A site built mostly from helices poses a chemical problem: its backbone hydrogen bonds are largely already satisfied, so a binder must rely chiefly on the side chains on offer. On this target, the bacterial oligo-beta-mannoside-specific phosphotransferase enzyme IIA component, those were a mixture of hydrophobic, small polar and charged groups.

Target sequence: MEGLELTAFQIISSVGTARSCYIEAIQAAKKSDYEEAEKLIKEGDEAFIEGHDAHAGLLQKEASGEGNTVNLLILHAEDQLMSAEAFKTIALEFIDAYKRIEALEKKA

Starting nanobody: EVQLVESGGGLVQAGGSLRLSCAASGFTGTVLWTDWYRQAPGKQRVVVASILNDGETYYSNSVKGRFTISRDNAKNTVYLQMNSLKPEDTAVYYCAAFEVKNPILGRPYWGQGTQVTVSS

In silico complex, binder last:
């Protein structure tokens, strides 16, 4: 089994990259660049999978009875994973909202 | 603008050595740790070594005892000394630095990668 600290570093870095992509997708949609926004969502999803797969390995070990003591680093990895999932949902909603706002502005 | 630039990759025979460099510039927040990752063809990127800002180091089991991560603060550069190289070490090697300027939105920066090829 690889070291728990390295696994945590990998989760944090991978899902942090994903979250950054999702936040940038919102900014692209704000500028009506929906093609760039969709590209950034896809890039974020690719980075998220790397973190999710590393995290799934920890869950498998816990389910087999080989769980470890939780420390601050592991808690941070968990909170970053959940944060990235939340920002994906938020980004998709904002992209839809900006499309609707643009359509309404053109009717004015 | 934050930049991480890897260098030092190349072709080397099994049993040989290489030293990779990751030169950093433009950080305005705290860098808590720097990692070396590698991505073999058709595989996901995986971390192989980490160095914390206090100097503590961690290694994956596959490289422990053969690779050494180190930092030169004066040059703002992190190194990966790779000894006793094996064909399975063939990969693109990336450095990543985790910067925290905002505690909630801390994020990594990635370099472009440098190719390491180990021939038998």
């Amino acid at each position: 089994m690889e070291g728990l600290e390295l696994t945590a570093f990998q989760i944090i870095s991978s899902v942090g990259t994903a979250r950054s992509c999702y936040i940038e997708a919102i900014q692209a949609a704000k500028k009506s660049d929906y093609e760039e926004a969709e590209k950034l969502i896809k890039e974020g999803d690719e980075a998220f999978i790397e973190g999710h797969d590393a995290h799934a390995g920890l869950l498998q070990k816990e389910a087999s009875g080989e769980g470890n003591t939780v420390n601050l680093l592991i808690l941070h990895a968990e909170d970053q994973l959940m944060s990235a999932e939340a920002f994906k949902t938020i980004a998709l909603e904002f992209i839809d909202a900006y499309k609707r706002i643009e359509a309404l502005e053109k009717k004015a | 603008e934050v930049q991480l630039v890897e260098s030092g990759g190349g072709l080397v025979q099994a049993g040989g050595s290489l030293r990779l460099s990751c030169a950093a510039s433009g950080f305005t927040g705290t860098v808590l740790w720097t990692d070396w990752y590698r991505q073999a063809p058709g595989k996901q990127r995986v971390v192989v070594a980490s160095i914390l800002n206090d100097g503590e180091t961690y290694y994956s089991n596959s490289v422990k005892g053969r690779f050494t991560i180190s930092r030169d603060n004066a040059k703002n550069t992190v190194y990966l000394q790779m000894n006793s190289l094996k064909p399975e070490d063939t990969a693109v090697y990336y450095c990543a630095a985790f910067e925290v300027k905002n505690p909630i939105l801390g994020r990594p920066y990635w370099g472009q990668g440098t190719q390491v090829t180990v021939s038998s």

Residues are numbered sequentially along each chain, not by an antibody scheme. However plausible they seem, all structures and binding effects here were computed, not measured. Each step was compared with the parent, the best design up to that point.

## Step 1: All three CDRs

The binder substitutions T30P, Y58F and G106P together gave a predicted loss. Prolines restrict the backbone, and phenylalanine lacks tyrosine's hydroxyl, but neither parent nor variant could be placed reliably on the target, so contacts offered no explanation.

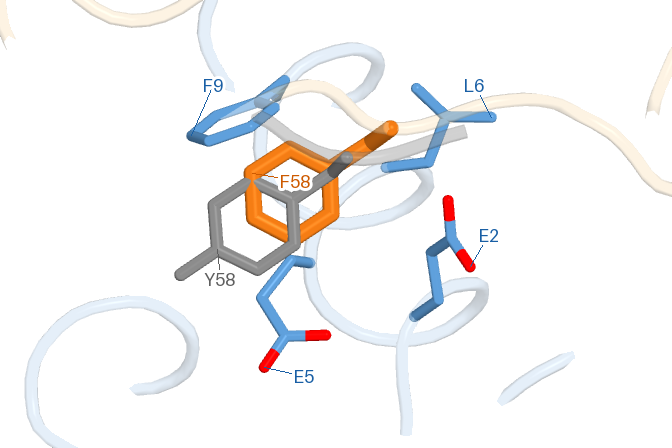
Y58F near target E2, E5, L6 and F9, with the old side chain gray, the new one orange and target residues blue. In every panel, a dashed line is a polar contact in that particular model; the text follows the consensus of the predictions, so the two can differ.

## Step 2: Position 98

F98M was predicted to be deleterious. It traded a rigid ring in CDR3 for a flexible chain, and the binding mode remained uncertain.

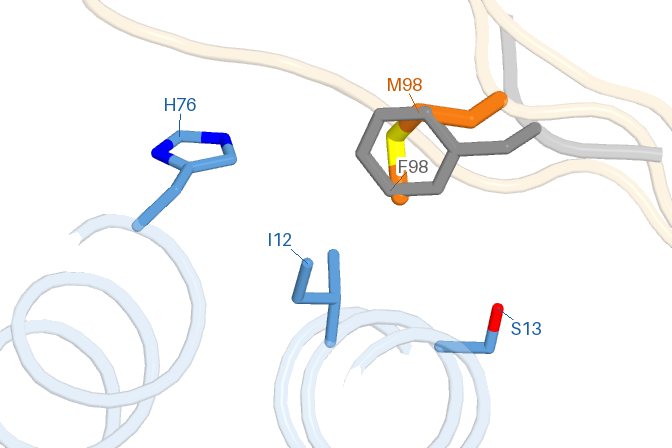
F98M beside target I12, S13 and H76.

## Step 3: CDR2 and CDR3

Combining S50G, Y58F and F98L made a poorer predicted binder. CDR2 lost hydroxyl groups and CDR3 a ring, with no dependable complex to show which mattered.

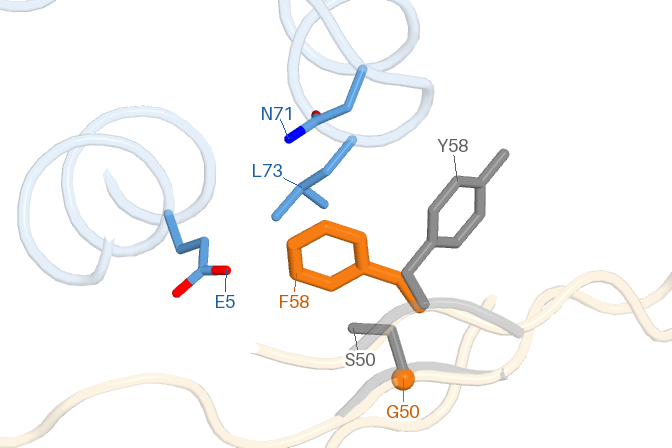
Y58F and S50G near target E5, N71 and L73, with the old binder laid onto the new pose.

## Step 4: Position 101

K101R left the nanobody less likely to bind, by the model. This CDR3 substitution conserved the positive charge, and the still unsettled interface gave no reason for the loss.

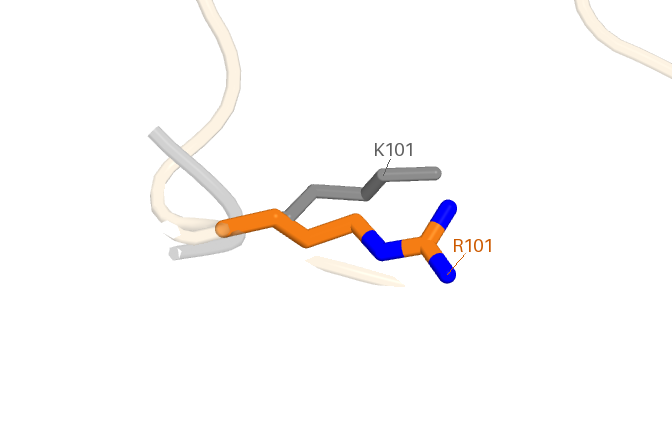
K101R, with no target residue near enough to draw.

## Step 5: Three bulky residues

W33F, Y58N and I104S produced a predicted loss. Each shrank a side chain in a different CDR, and no trustworthy placement emerged.

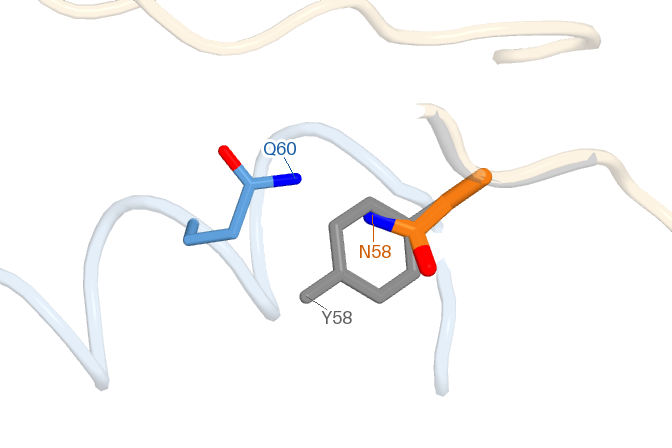
Y58N near target Q60, with the old binder laid onto the new pose.

## Step 6: Position 104

I104E yielded a poorer predicted binder. An acid replaced a hydrophobic CDR3 residue, but its surroundings on the target were too uncertain to interpret.

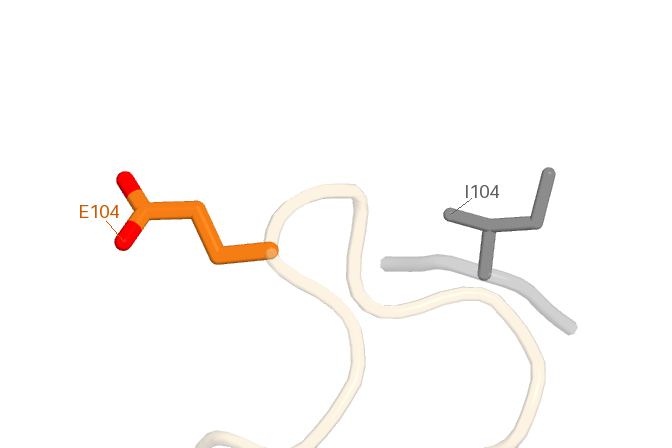
I104E, with the old binder laid onto the new pose and no target residue within drawing range.

## Step 7: Position 34

The CDR1 substitution T34M was predicted to be deleterious. A short polar side chain became long and nonpolar, while the complex stayed ill-defined.

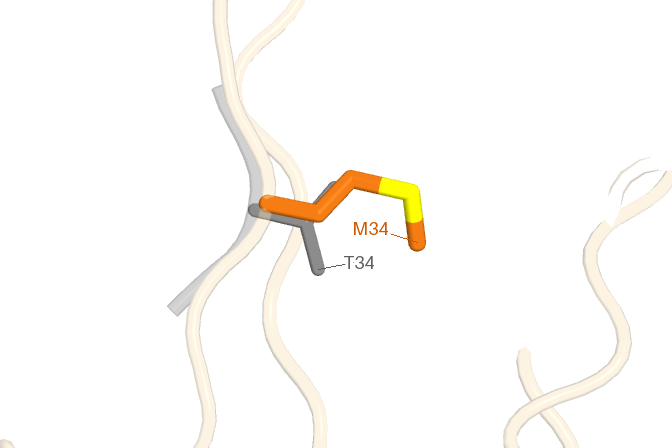
T34M, with no target residue close enough to show.

## Step 8: Three aliphatic residues

With L52Q, I104Y and L105E, binding became less likely, by the model. Making CDR2 and CDR3 more polar did not settle the interface, and the starting nanobody remained the parent.

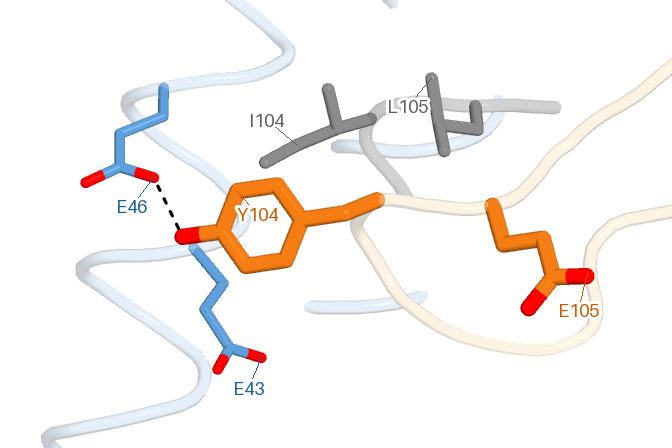
I104Y and L105E near target E43 and E46, with the old binder laid onto the new pose.

## Step 9: Position 108

P108H brought a large predicted gain and was carried forward. The nanobody now had a well-defined placement, in which H108 of CDR3 rested against target S13 and hydrogen-bonded through its backbone to target T17.

Proline has no amide hydrogen to donate and constrains the chain. Removing it may therefore have mattered more than adding histidine, by letting this stretch of backbone engage the helix.

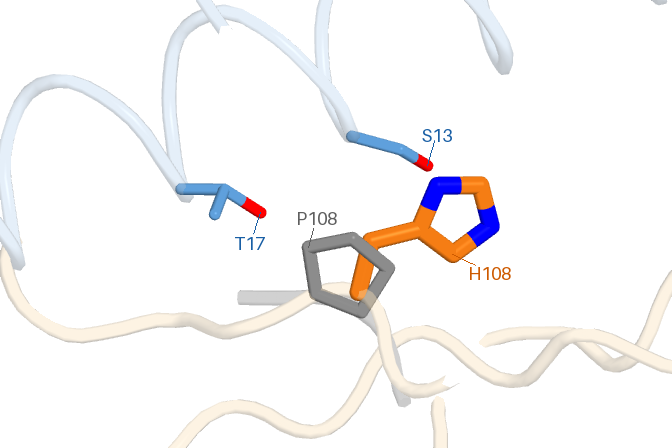
P108H beside target S13 and T17, with the old binder laid onto the new pose.

## Step 10: Positions 33, 103 and 108

W33G, P103D and H108R made a better predicted binder, which became the parent. R108 kept the backbone bond to target T17, lay against S14 instead of S13, and added a salt bridge to E50. Arginine's long, positively charged side chain is well suited to reaching such a carboxylate.

The other substitutions gave up contacts. W33 had pressed against target F9 and I12 and hydrogen-bonded to S13, whereas glycine only grazed F9. P103's backbone bond to target R19 dwindled to marginal contact with D103. Elsewhere, binder D35 and F98 replaced S50 and Y58 against target F9, binder L52 reached target L73, and binder F98 left target I12. The salt bridge was a plausible contributor, but no substitution could be credited alone.

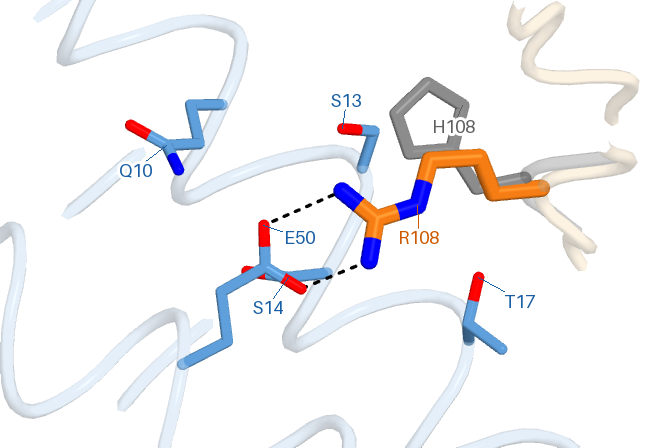
H108R among target Q10, S13, S14, T17 and E50.

## Step 11: Positions 32, 33 and 107

L32V, G33D and R107I caused a large predicted loss, and the binding mode became uncertain again. In the parent, L32 met target F9, G33 skimmed it, and R107 formed salt bridges with target E24 and E43. Isoleucine cannot pair with those acids, and aspartate may have been unwelcome beside the nonpolar ring, though these effects could not be separated.

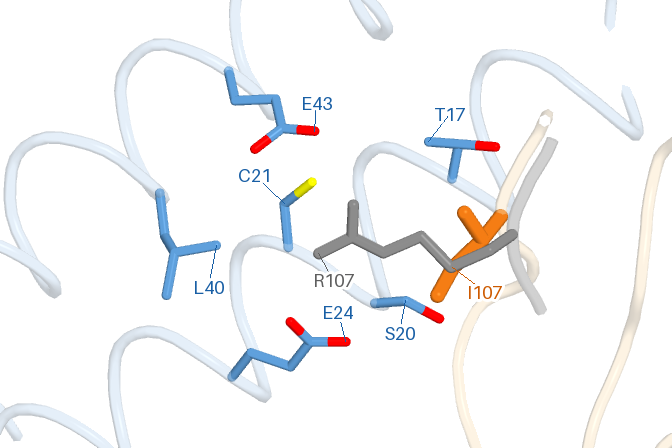
R107I near target T17, S20, E24 and E43, with the variant laid onto the parent's pose.

## Step 12: Position 108 revisited

R108N was predicted to be deleterious. Asparagine retained the backbone bond to target T17, but shifted from S14 to S13 and lost the salt bridge to E50. Binder N61 also parted from target E2. This single substitution suggested that arginine's reach and charge added something beyond the backbone interaction.

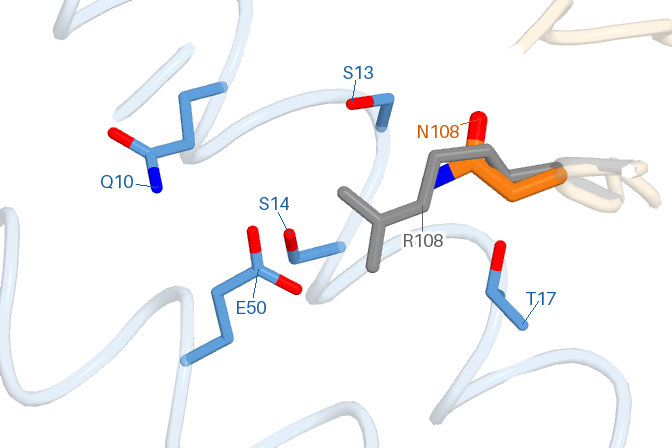
R108N among target S13, S14, T17 and E50.

## Step 13: Position 32

L32D was predicted to be neutral and was not kept. Both leucine and aspartate lay against target F9, suggesting that this CDR1 contact did not depend on a hydrophobic side chain.

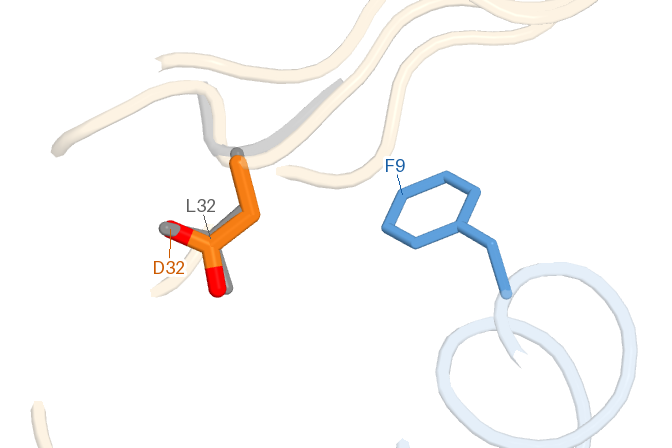
L32D beside target F9.

## Step 14: Position 58

Y58N left predicted binding essentially unchanged, so the parent stayed. Asparagine preserved tyrosine's contacts with target E5 and L6, although binder F98 slipped off target F9. An aromatic ring seemed dispensable at this CDR2 position.

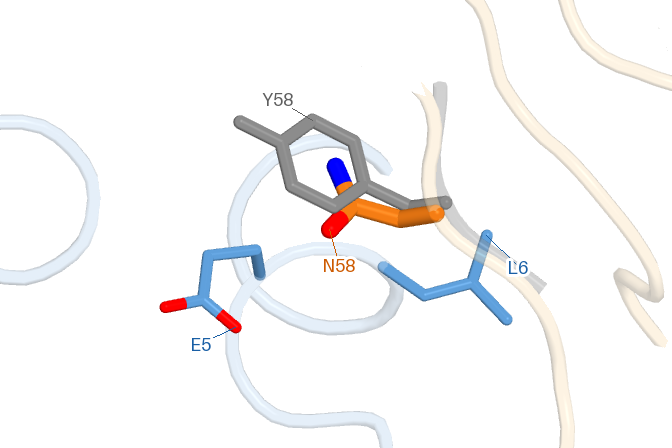
Y58N beside target E5 and L6.

## Step 15: Two glycines and a leucine

G33Y, L52N and G106N made a far poorer predicted binder, with no reliable placement. In the parent, L52 spanned target F9 and L73, a hydrophobic pair that asparagine would probably suit less well. G106 bonded through its backbone to target S20, where a side chain might crowd the helix. Either change, or the added bulk at 33 near F9, could have contributed.

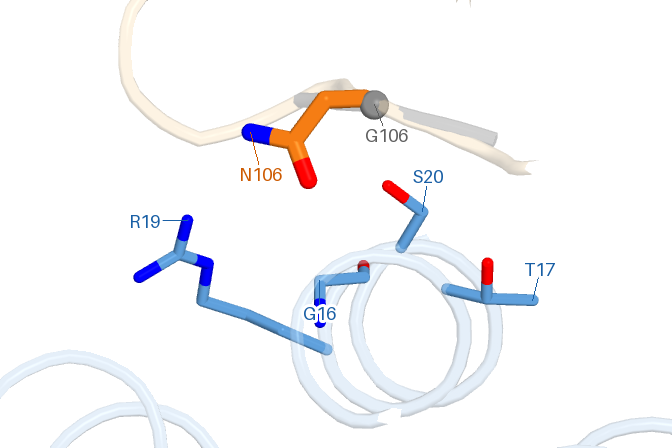
G106N near target G16, T17, R19 and S20.

## Step 16: Positions 33, 35 and 108

Together, G33Y, D35M and R108L gave a predicted loss. Unlike glycine, Y33 packed against target F9 and S13 and hydrogen-bonded to their backbone. M35 touched F9 as aspartate had, while L108 moved to target S13, keeping the T17 bond but losing the E50 salt bridge.

Binder S50 and Y58 returned to target F9, but binder L52 left target L73, and binder F98 left target F9 and G16. Tyrosine's new contacts apparently did not offset what was lost. The complex stayed well defined, however, so Y33 did not by itself rule out a placement.

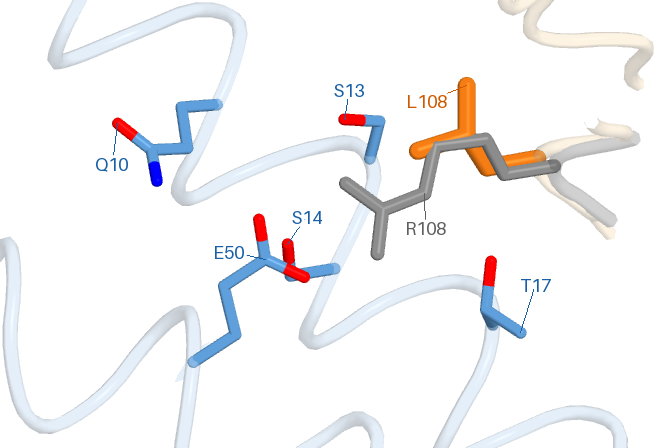
R108L among target Q10, S13, S14, T17 and E50.

## Step 17: Along CDR3

The variant carrying K101H, D103P and R108L was less likely to bind, by the model. Neither residue at 101 made consistent contact. P103 restored a backbone bond to target R19, and binder I104 gained contact with target F87, while binder Y37 lost target Q10. L108 again held target T17 and S13 without pairing with E50, consistent with that salt bridge being valuable.

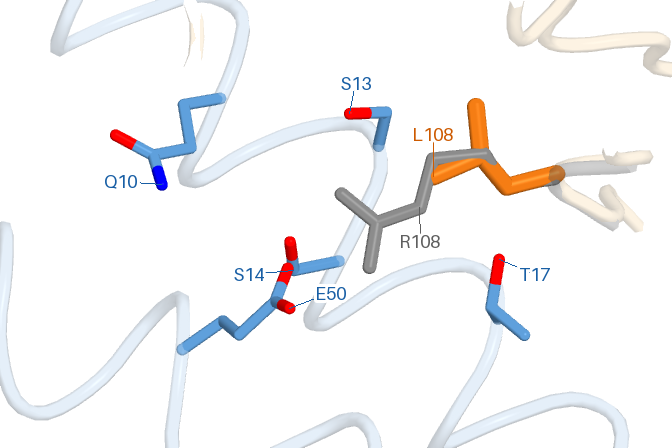
R108L near target S13, S14, T17 and E50.

## Step 18: Positions 35, 98 and 107

D35F, F98Y and R107I were predicted to be strongly deleterious, leaving no dependable complex. In the parent, D35 and F98 both met target F9, with F98 also covering target S13 and G16, so larger side chains may have crowded this patch. R107I removed the charge that paired with target E24 and E43. Its presence in two large losses made it a suspect, although it was never tested alone.

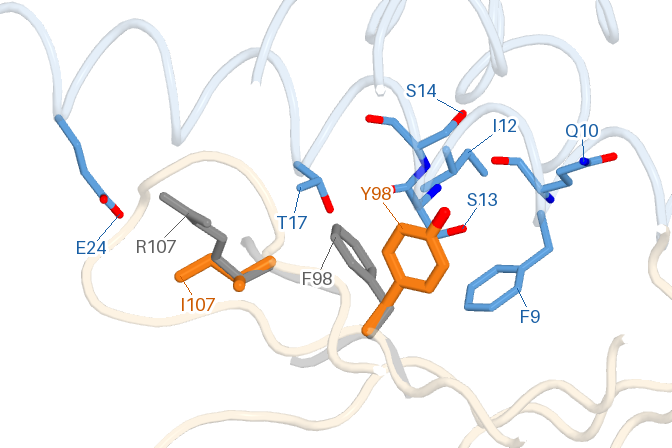
F98Y and R107I near target F9, S13, T17 and E24, with the variant laid onto the parent's pose.

## The resulting design

The best design came from step 10. It differed from the start by W33G, P103D and P108R, and was a far better predicted binder with a confidently modelled interface.

Final sequence: EVQLVESGGGLVQAGGSLRLSCAASGFTGTVLGTDWYRQAPGKQRVVVASILNDGETYYSNSVKGRFTISRDNAKNTVYLQMNSLKPEDTAVYYCAAFEVKNDILGRRYWGQGTQVTVSS

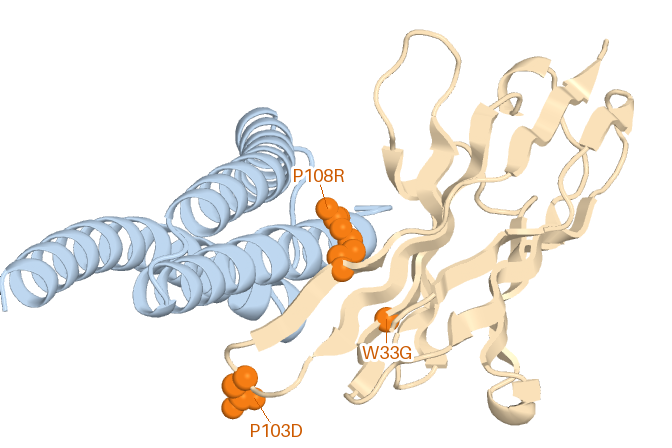
The whole final complex, with the target pale blue, the binder pale orange and side chains that differ from the start as orange spheres.

The predictions favored a CDR3 that bonded through its backbone at 104, 106 and 108 to target R19, S20 and T17, respectively, with L105 against target I23. The clearest preference was at 108: avoid proline, and supply arginine to reach target E50. Less directly, they supported arginine at 107, facing target E24 and E43.

Around target F9, the favored design combined hydrophobic L52 and F98 with small G33 and D35, although their individual contributions to this interface were not isolated. Framework Y37, V47 and N61 added contacts with target Q10, L6 and E2, while binder positions 32 and 58 tolerated polar replacements. Once this interface had formed, the predictions most strongly disfavored combinations that removed the charge at 107, or that made 52 polar while enlarging the glycines at 33 and 106.